A binder for this STAS domain-containing protein from Sphingobacteriaceae faces a mixed chemical problem: the site combines a largely hydrophobic helix face, which needs covering, with strand and loop segments whose charged groups need water or a partner. All structures and outcomes here are computed, not measured by experiment.

The target sequence is: MEAARITQAQLEEVFSTSAGAVYQSDAERCLYIDFAGKHTKLNFLCLVRLKTAVEKVDIEKMLLDAAAPDLEIISICACEHCFVLDATGILALRELLQGAFVMFKLNHLIKDCLYRLPGSFCI

The starting design, an 89-residue minibinder, is: QSFIEEYVEKAQRILEELDEEDEDDDELKIILGAAGGPPIVFIAKTISQIEEAVEALEKLLEEAEENGNPILIHVKDKKGRKYLVVAAQ

Modelled complex:
Amino acid sequence: MEAARITQAQLEEVFSTSAGAVYQSDAERCLYIDFAGKHTKLNFLCLVRLKTAVEKVDIEKMLLDAAAPDLEIISICACEHCFVLDATGILALRELLQGAFVMFKLNHLIKDCLYRLPGSFCI
Amino acid sequence: QSFIEEYVEKAQRILEELDEEDEDDDELKIILGAAGGPPIVFIAKTISQIEEAVEALEKLLEEAEENGNPILIHVKDKKGRKYLVVAAQ
């Protein structure tokens, strides 16, 4: 491995929306998420925890209950990373993460074809 | 082997028909093929559309493992992903 050559240009975009993007670095074996003005490095498990935490937020209560706080604090993996988001931000992050995980599944299936089936090739 | 060559020719014709420079901006193009049937083309702009393509690919892979038929997978995004033709055992 060329361990010393990790740069932003070596990141592979997994999925993006108008609100942000998720990237993968094979060289670092990590992920990045750009969202809410932050560029956050995390591993796959932390990204799963982020998705779970964001999905648990009760958006309906945030929007309909006048006594509910307008902002949610999302903190993951004790990683010093947190997001402070309103309901629109929560929905935007949900969309970004949903798309990223669909793309991870697609990419995984393609990779499995290359390794499992004899006679496979790229054109 | 000639079976695979036929799929490659069909895929290349579809790619040539779809390969317009203005059509490559922000959509994901997925082409799935199975022996004996026409290729299925997804032009996916939404998460739901990508999910439909993933589900179709899962089904084709299960069928290919069971029946030995070749499949074709081509994925192209704005970053120019590789595609593959997969022959089942």

The binder's second helix lies along the target's helix, and its fourth strand runs beside the target's tail. Each step mutates the template, meaning the best binder so far.

We begin with L61I/V85A/A88P. Leu61 rests on target Leu109 and Cys113, Val85 grazes the tail, and Ala88 has no partner. From what the model says, this likely enhances binding, and it becomes the template. Ile61 keeps both contacts, while Ala85 settles against target Leu114, perhaps because a smaller side chain lets the strand sit closer.

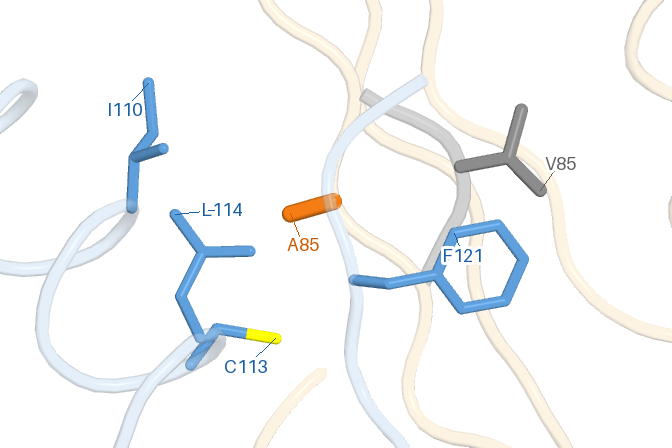
V85A, with the old binder overlaid on the new pose, near target Ile110, Cys113, Leu114 and Phe121 (old side chain gray, new orange, target residues blue). Here and below, any dashes link polar atoms that lie close in one sampled model; the text goes by what most predictions agree on, which may be fewer bonds.

Next is V8F/E51M/I71L, where Val8 touches target Ile123, Glu51 touches Val102, and Ile71 brushes Cys113. As a result, predicted affinity is lost. Phe8 and Met51 find no additional partners and Leu71 loses its light contact, so the added hydrophobic surface seems to buy nothing.

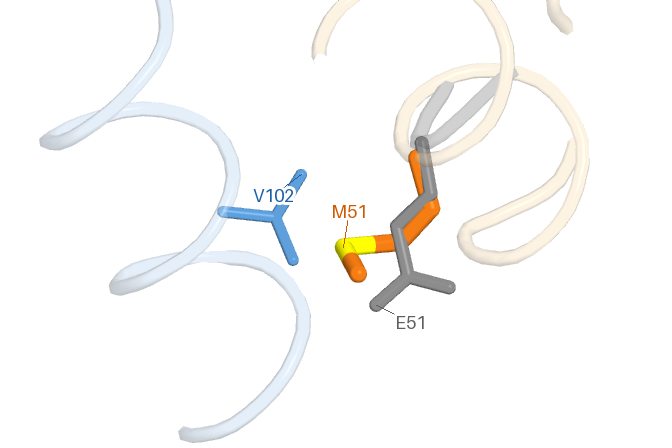
E51M beside target Val102.

I50V/K79Y/L84R/A87G alters residues that meet the target at Val102 and Met103 (Ile50), Glu13 (Lys79), Ile123 (Leu84), and Cys113 and Leu117 (Ala87). Following these mutations, the binder is expected to bind much less tightly. Tyr79 stays on Glu13, but Val50 loses Met103, and Arg84 and Gly87 only skim the tail. Thinner hydrophobic packing is a plausible cause.

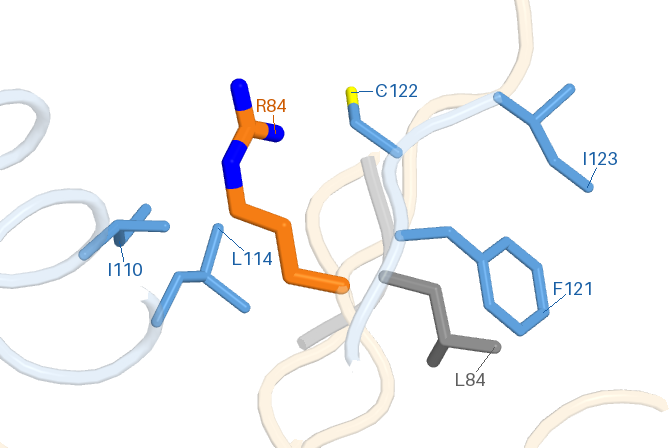
L84R among target Ile110, Leu114, Phe121, Cys122 and Ile123.

In I47M/E51Q/V75L/A87E, Ile47 starts out nestled against target Phe15, Glu95, Gln98 and Gly99. Val75 brushes target Ile110, and Glu51 and Ala87 sit as before. The bottom line is much poorer predicted binding. Met47 trades Phe15 and Glu95 for Val102, Gln51 loosens, Leu75 adds little, and Glu87 loses Cys113. Disturbing the fit at 47 or putting charge at 87 could each be costly.

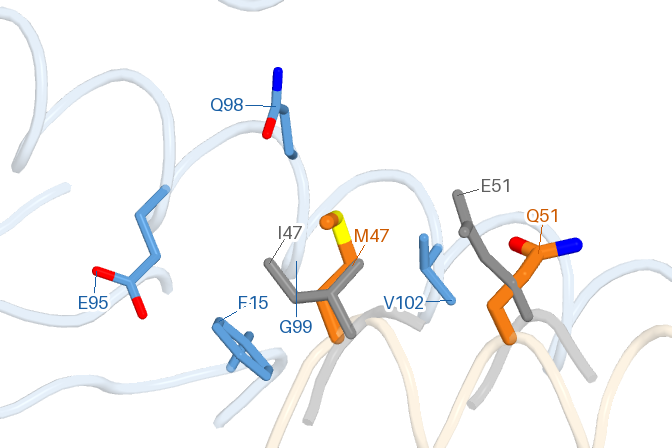
I47M and E51Q with target Phe15, Glu95, Gln98, Gly99 and Val102.

I73V/V75A/K78R/L84F changes Ile73, on target Ile110 and Cys113, and Lys78, which salt-bridges to target Glu13 and hydrogen-bonds to Ser16, along with Val75 and Leu84. In the model, this set disfavors binding. Val73 and Ala75 hardly reach the target, Arg78 swaps its polar bonds for Phe15, and Phe84 moves to Phe121. The weaker packing and lost bonds probably both matter.

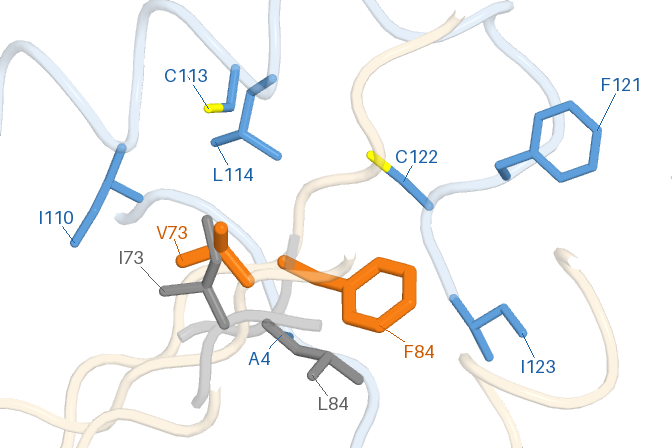
L84F and I73V near target Ile110, Cys113, Leu114, Phe121 and Ile123.

E58I/I71T/K78V/A87D replaces Glu58, which pairs with target Lys105 and leans on Leu109, plus Ile71, Lys78 and Ala87. Taken together, these appear to disfavor binding strongly in the prediction. The model cannot place the binder reliably, so there are no new contacts to read. Removing two salt bridges while putting an acid against nonpolar surface may be too much.

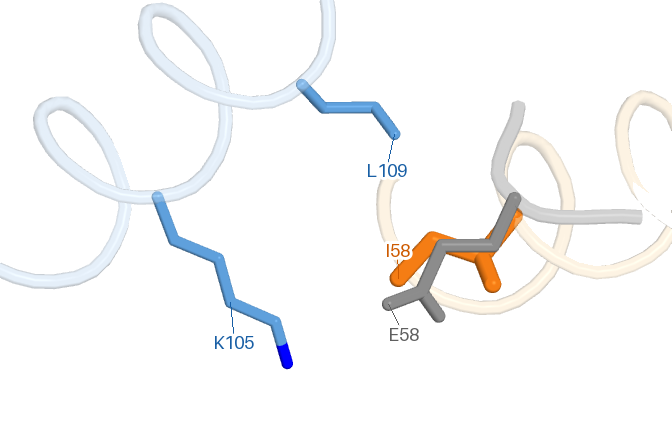
E58I with target Lys105 and Leu109.

I61V/I73L/R81Q/L84M revisits three hydrophobic contacts and changes Arg81, the salt-bridge partner of target Glu12. The model says this likely diminishes binding. Met84 keeps target Ile123, but Val61 loses Leu109, Leu73 loses Cys113, and Gln81 holds nothing. A neutral amide presumably cannot stand in for the ion pair.

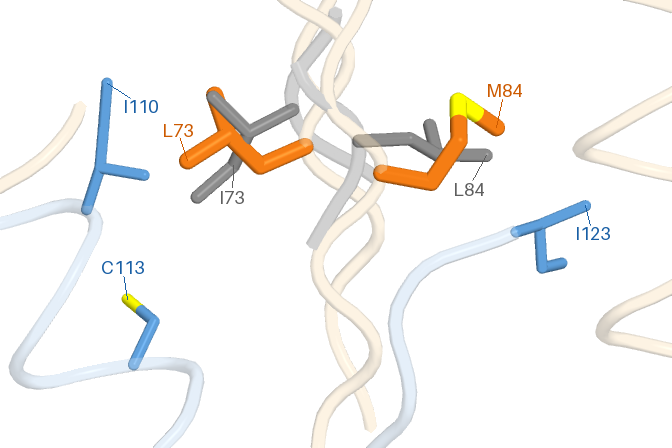
L84M and I73L with target Ile110, Cys113 and Ile123.

With L28I/R81N/L84V, Leu28 begins on target Met103, Arg81 on Glu12 and Leu84 on Ile123. Computed affinity falls as a result. Ile28 retains its partner, Val84 moves to target Ile110 and Leu114, and Asn81 is disengaged. The binder's Lys82 takes over Glu12 while Ala85 leaves Leu114, suggesting a rearranged strand that fits less well.

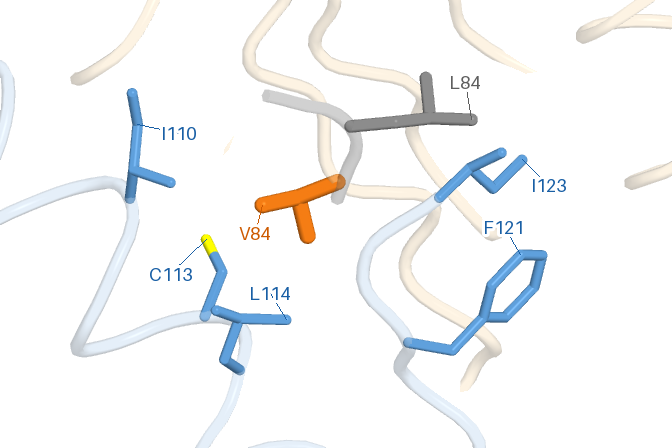
L84V amid target Ile110, Cys113, Leu114, Phe121 and Ile123.

E51D/E58Q/R81Y/V86A changes Glu51 on target Val102, the bridges from Glu58 to Lys105 and Arg81 to Glu12, and Val86, which skims Ser120. Following this, binding is expected to be less tight. Asp51 picks up target Lys105 as Gln58 releases it, and Ala86 grazes Phe121. However, Tyr81 has no partner and Lys78 loses Glu13, so a net loss of ion pairs may be responsible.

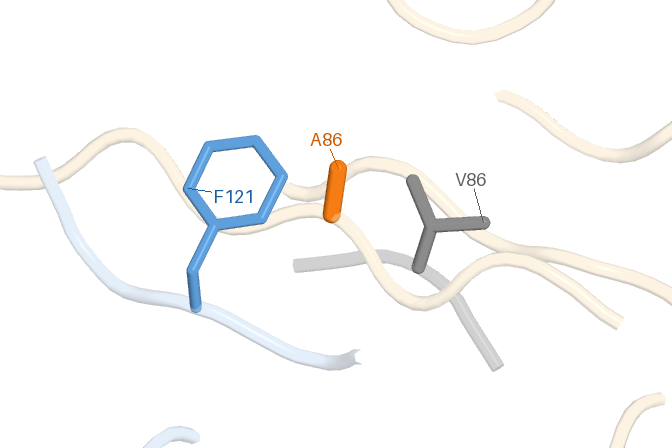
V86A beside target Phe121.

I47F/I71L/A87L enlarges Ile47, at target Phe15 and the neighboring helix, and Ala87, at Cys113 and Leu117, and swaps the lightly engaged Ile71. The bottom line is far poorer modelled binding. No dependable pose emerges, which may mean that one or both enlarged side chains lack room.

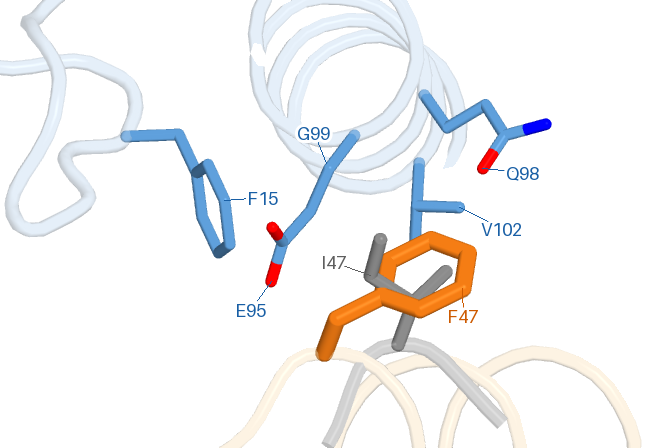
I47F with target Phe15, Glu95, Gln98, Gly99 and Val102.

I50M/Y83Q replaces Ile50, on target Val102 and Met103, and Tyr83, on Cys122. This pair is predicted to favor binding and becomes the template. Met50 keeps both partners and also reaches target Phe15, while Gln83 lies on Ile110. Elsewhere, Glu51 gains a hydrogen bond to target Gln98, Leu28 shifts to Leu106, and the bridges from Glu65 to Arg116 and Lys78 to Glu13 disappear. Methionine's flexible reach may explain the gain, though the two mutations are not separated.

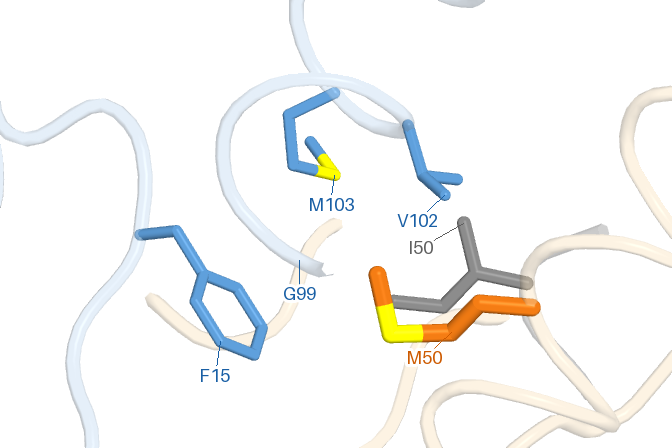
I50M with target Phe15, Gly99, Val102 and Met103.

In I4L/Q12E/A35P, only Ile4 starts with a steady partner, target Leu117. As a set, these appear binding-neutral in the model, and the template stays. Leu4 lets go and Glu12 of the binder grazes target Phe121, while Val8 gains Phe121 and Gln83 bonds to Asn107. These small changes may cancel.

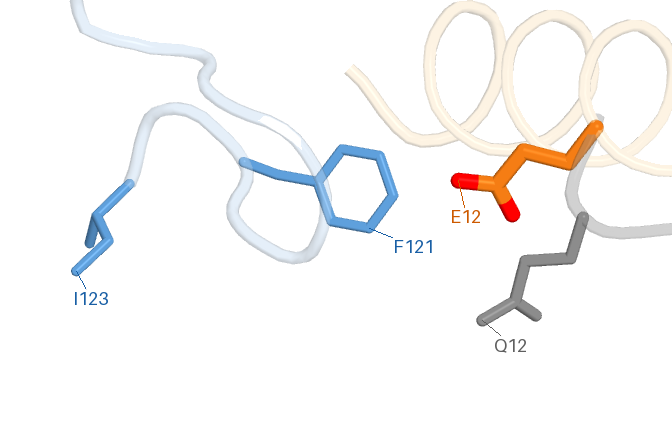
Q12E near target Phe121 and Ile123.

I4V/E51Y/Q83M/A85R touches Ile4 again, Glu51 at target Gln98 and Val102, Gln83 at Ile110, and Ala85, now on Cys113. From what the model says, binding likely diminishes sharply. The pose shifts: Val4 and Met83 disengage, Tyr51 keeps only Val102, Arg85 just reaches Leu114, and Arg81 loses its bridge. Arginine may be too large for the space alanine occupies.

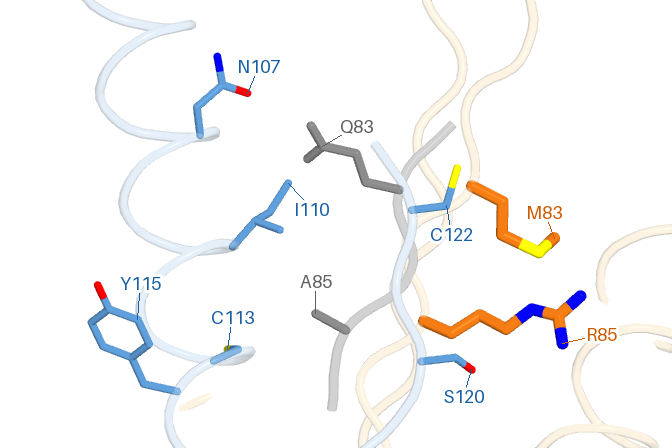
A85R and Q83M near target Asn107, Ile110, Cys113, Tyr115, Ser120 and Cys122.

E6A/E27L/G37Q/E51Q combines three residues lacking steady target contacts with Glu51, still on Gln98 and Val102. Predicted affinity is gained as a result, giving a new template. Gln51 keeps only Val102, and Lys78 gains a hydrogen bond to the backbone of target Ser16. The contacts explain little here. E51Q also appeared in a losing set, so it cannot simply take the credit.

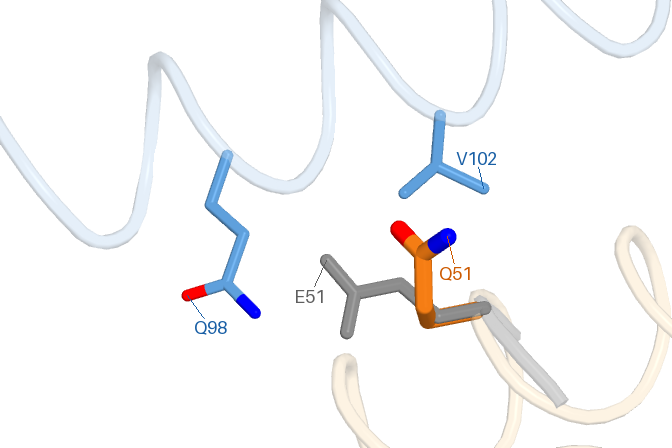
E51Q with target Gln98 and Val102.

L28V/I30V/L84K/Q89N alters Leu28 and Ile30, firmly and lightly on target Leu106, Leu84, brushing Tyr115, and Gln89, on Leu114. Following these, the binder is expected to hold less tightly. Val28 and Asn89 lose contact and the pose moves. Lys84 pairs with target Glu12 and Asp26, but Arg81 loses its bridge and both Gln51 and Val54 leave Val102. The new ion pairs seem not to repay the lost packing.

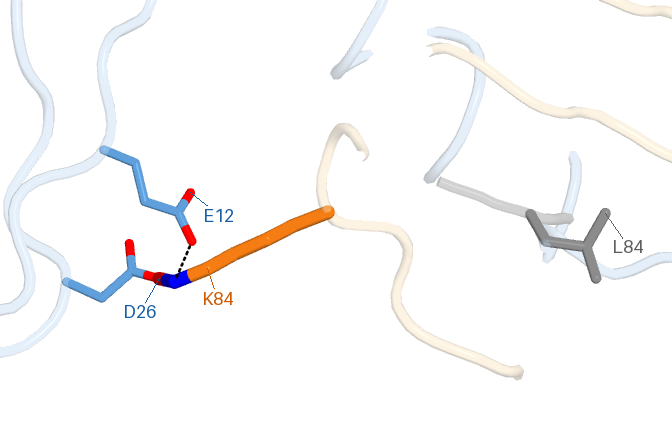
L84K with target Glu12 and Asp26, the old binder overlaid on the new pose.

I47K/V54M changes Ile47, still at target Phe15, and Val54, which sits on Val102, Lys105 and Leu106. The bottom line is much poorer predicted binding, with no trustworthy placement. Burying a charge at 47 or crowding the helices at 54 could each account for it.

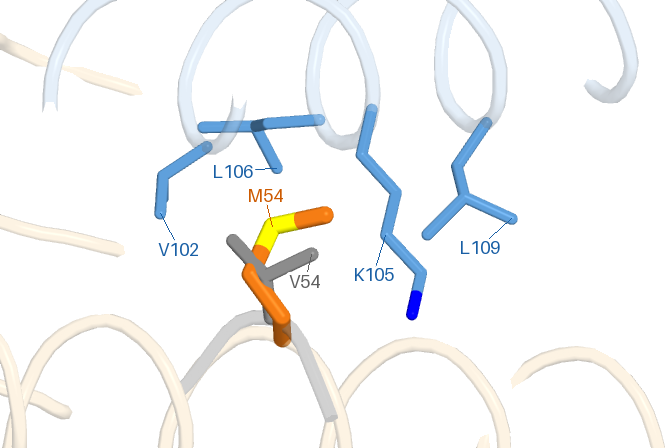
V54M with target Val102, Lys105, Leu106 and Leu109.

A64S/E65D/N69V/H74A changes four residues with no steady hold on the target. The set favors binding in the model and is carried forward. The replacements make no steady contacts either, so the interface offers no explanation, and any effect may work through the binder's own fold.

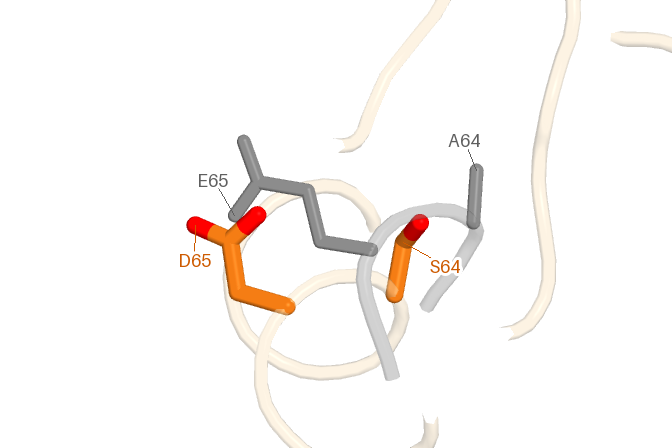
E65D and A64S, with no target residue close enough to draw.

That template is the overall best, predicted to bind far better than the start and with a confident interface. It carries L61I/V85A/A88P, I50M/Y83Q, E6A/E27L/G37Q/E51Q and A64S/E65D/N69V/H74A.

Its sequence is: QSFIEAYVEKAQRILEELDEEDEDDDLLKIILGAAGQPPIVFIAKTISQMQEAVEALEKLIEESDENGVPILIAVKDKKGRKQLAVAPQ

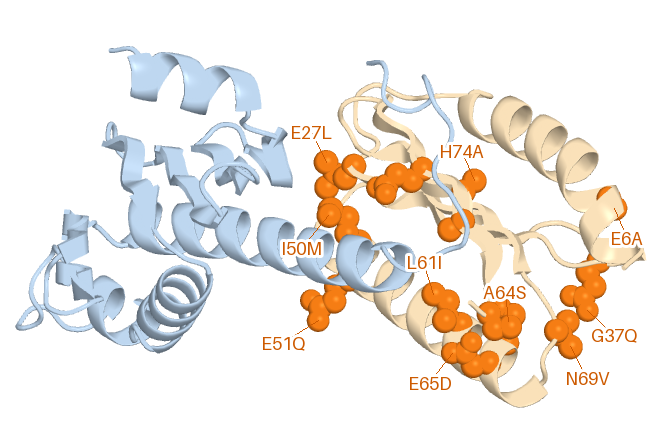
The final complex, with the target pale blue, the binder pale orange, and side chains that differ from the start as orange spheres.

Because mutations always come in groups, the lessons are inferences. The predictions favor a closely fitted hydrophobic core on the binder's second helix: Ile47 against target Phe15 and Gly99, Met50 spanning Phe15, Val102 and Met103, and Val54 on Val102 and Leu106. The binder's Leu28 and Val75 extend that cover over target Leu106 and Ile110. Its fourth strand does best with Gln83 on target Ile110, leucine at 84, and small alanines at 85 and 87.

Around this core, the predictions favor complementary polar groups: an acid at binder position 58 for target Lys105, Arg81 for Glu12, Lys79 for Glu13, and Lys78 for the Ser16 backbone. They argue against neutralizing Arg81, shortening the hydrophobic contacts, or adding charge at 84 or 85. Above all, they favor leaving Ile47 and Ala87 alone, since every set that replaces either fares far worse.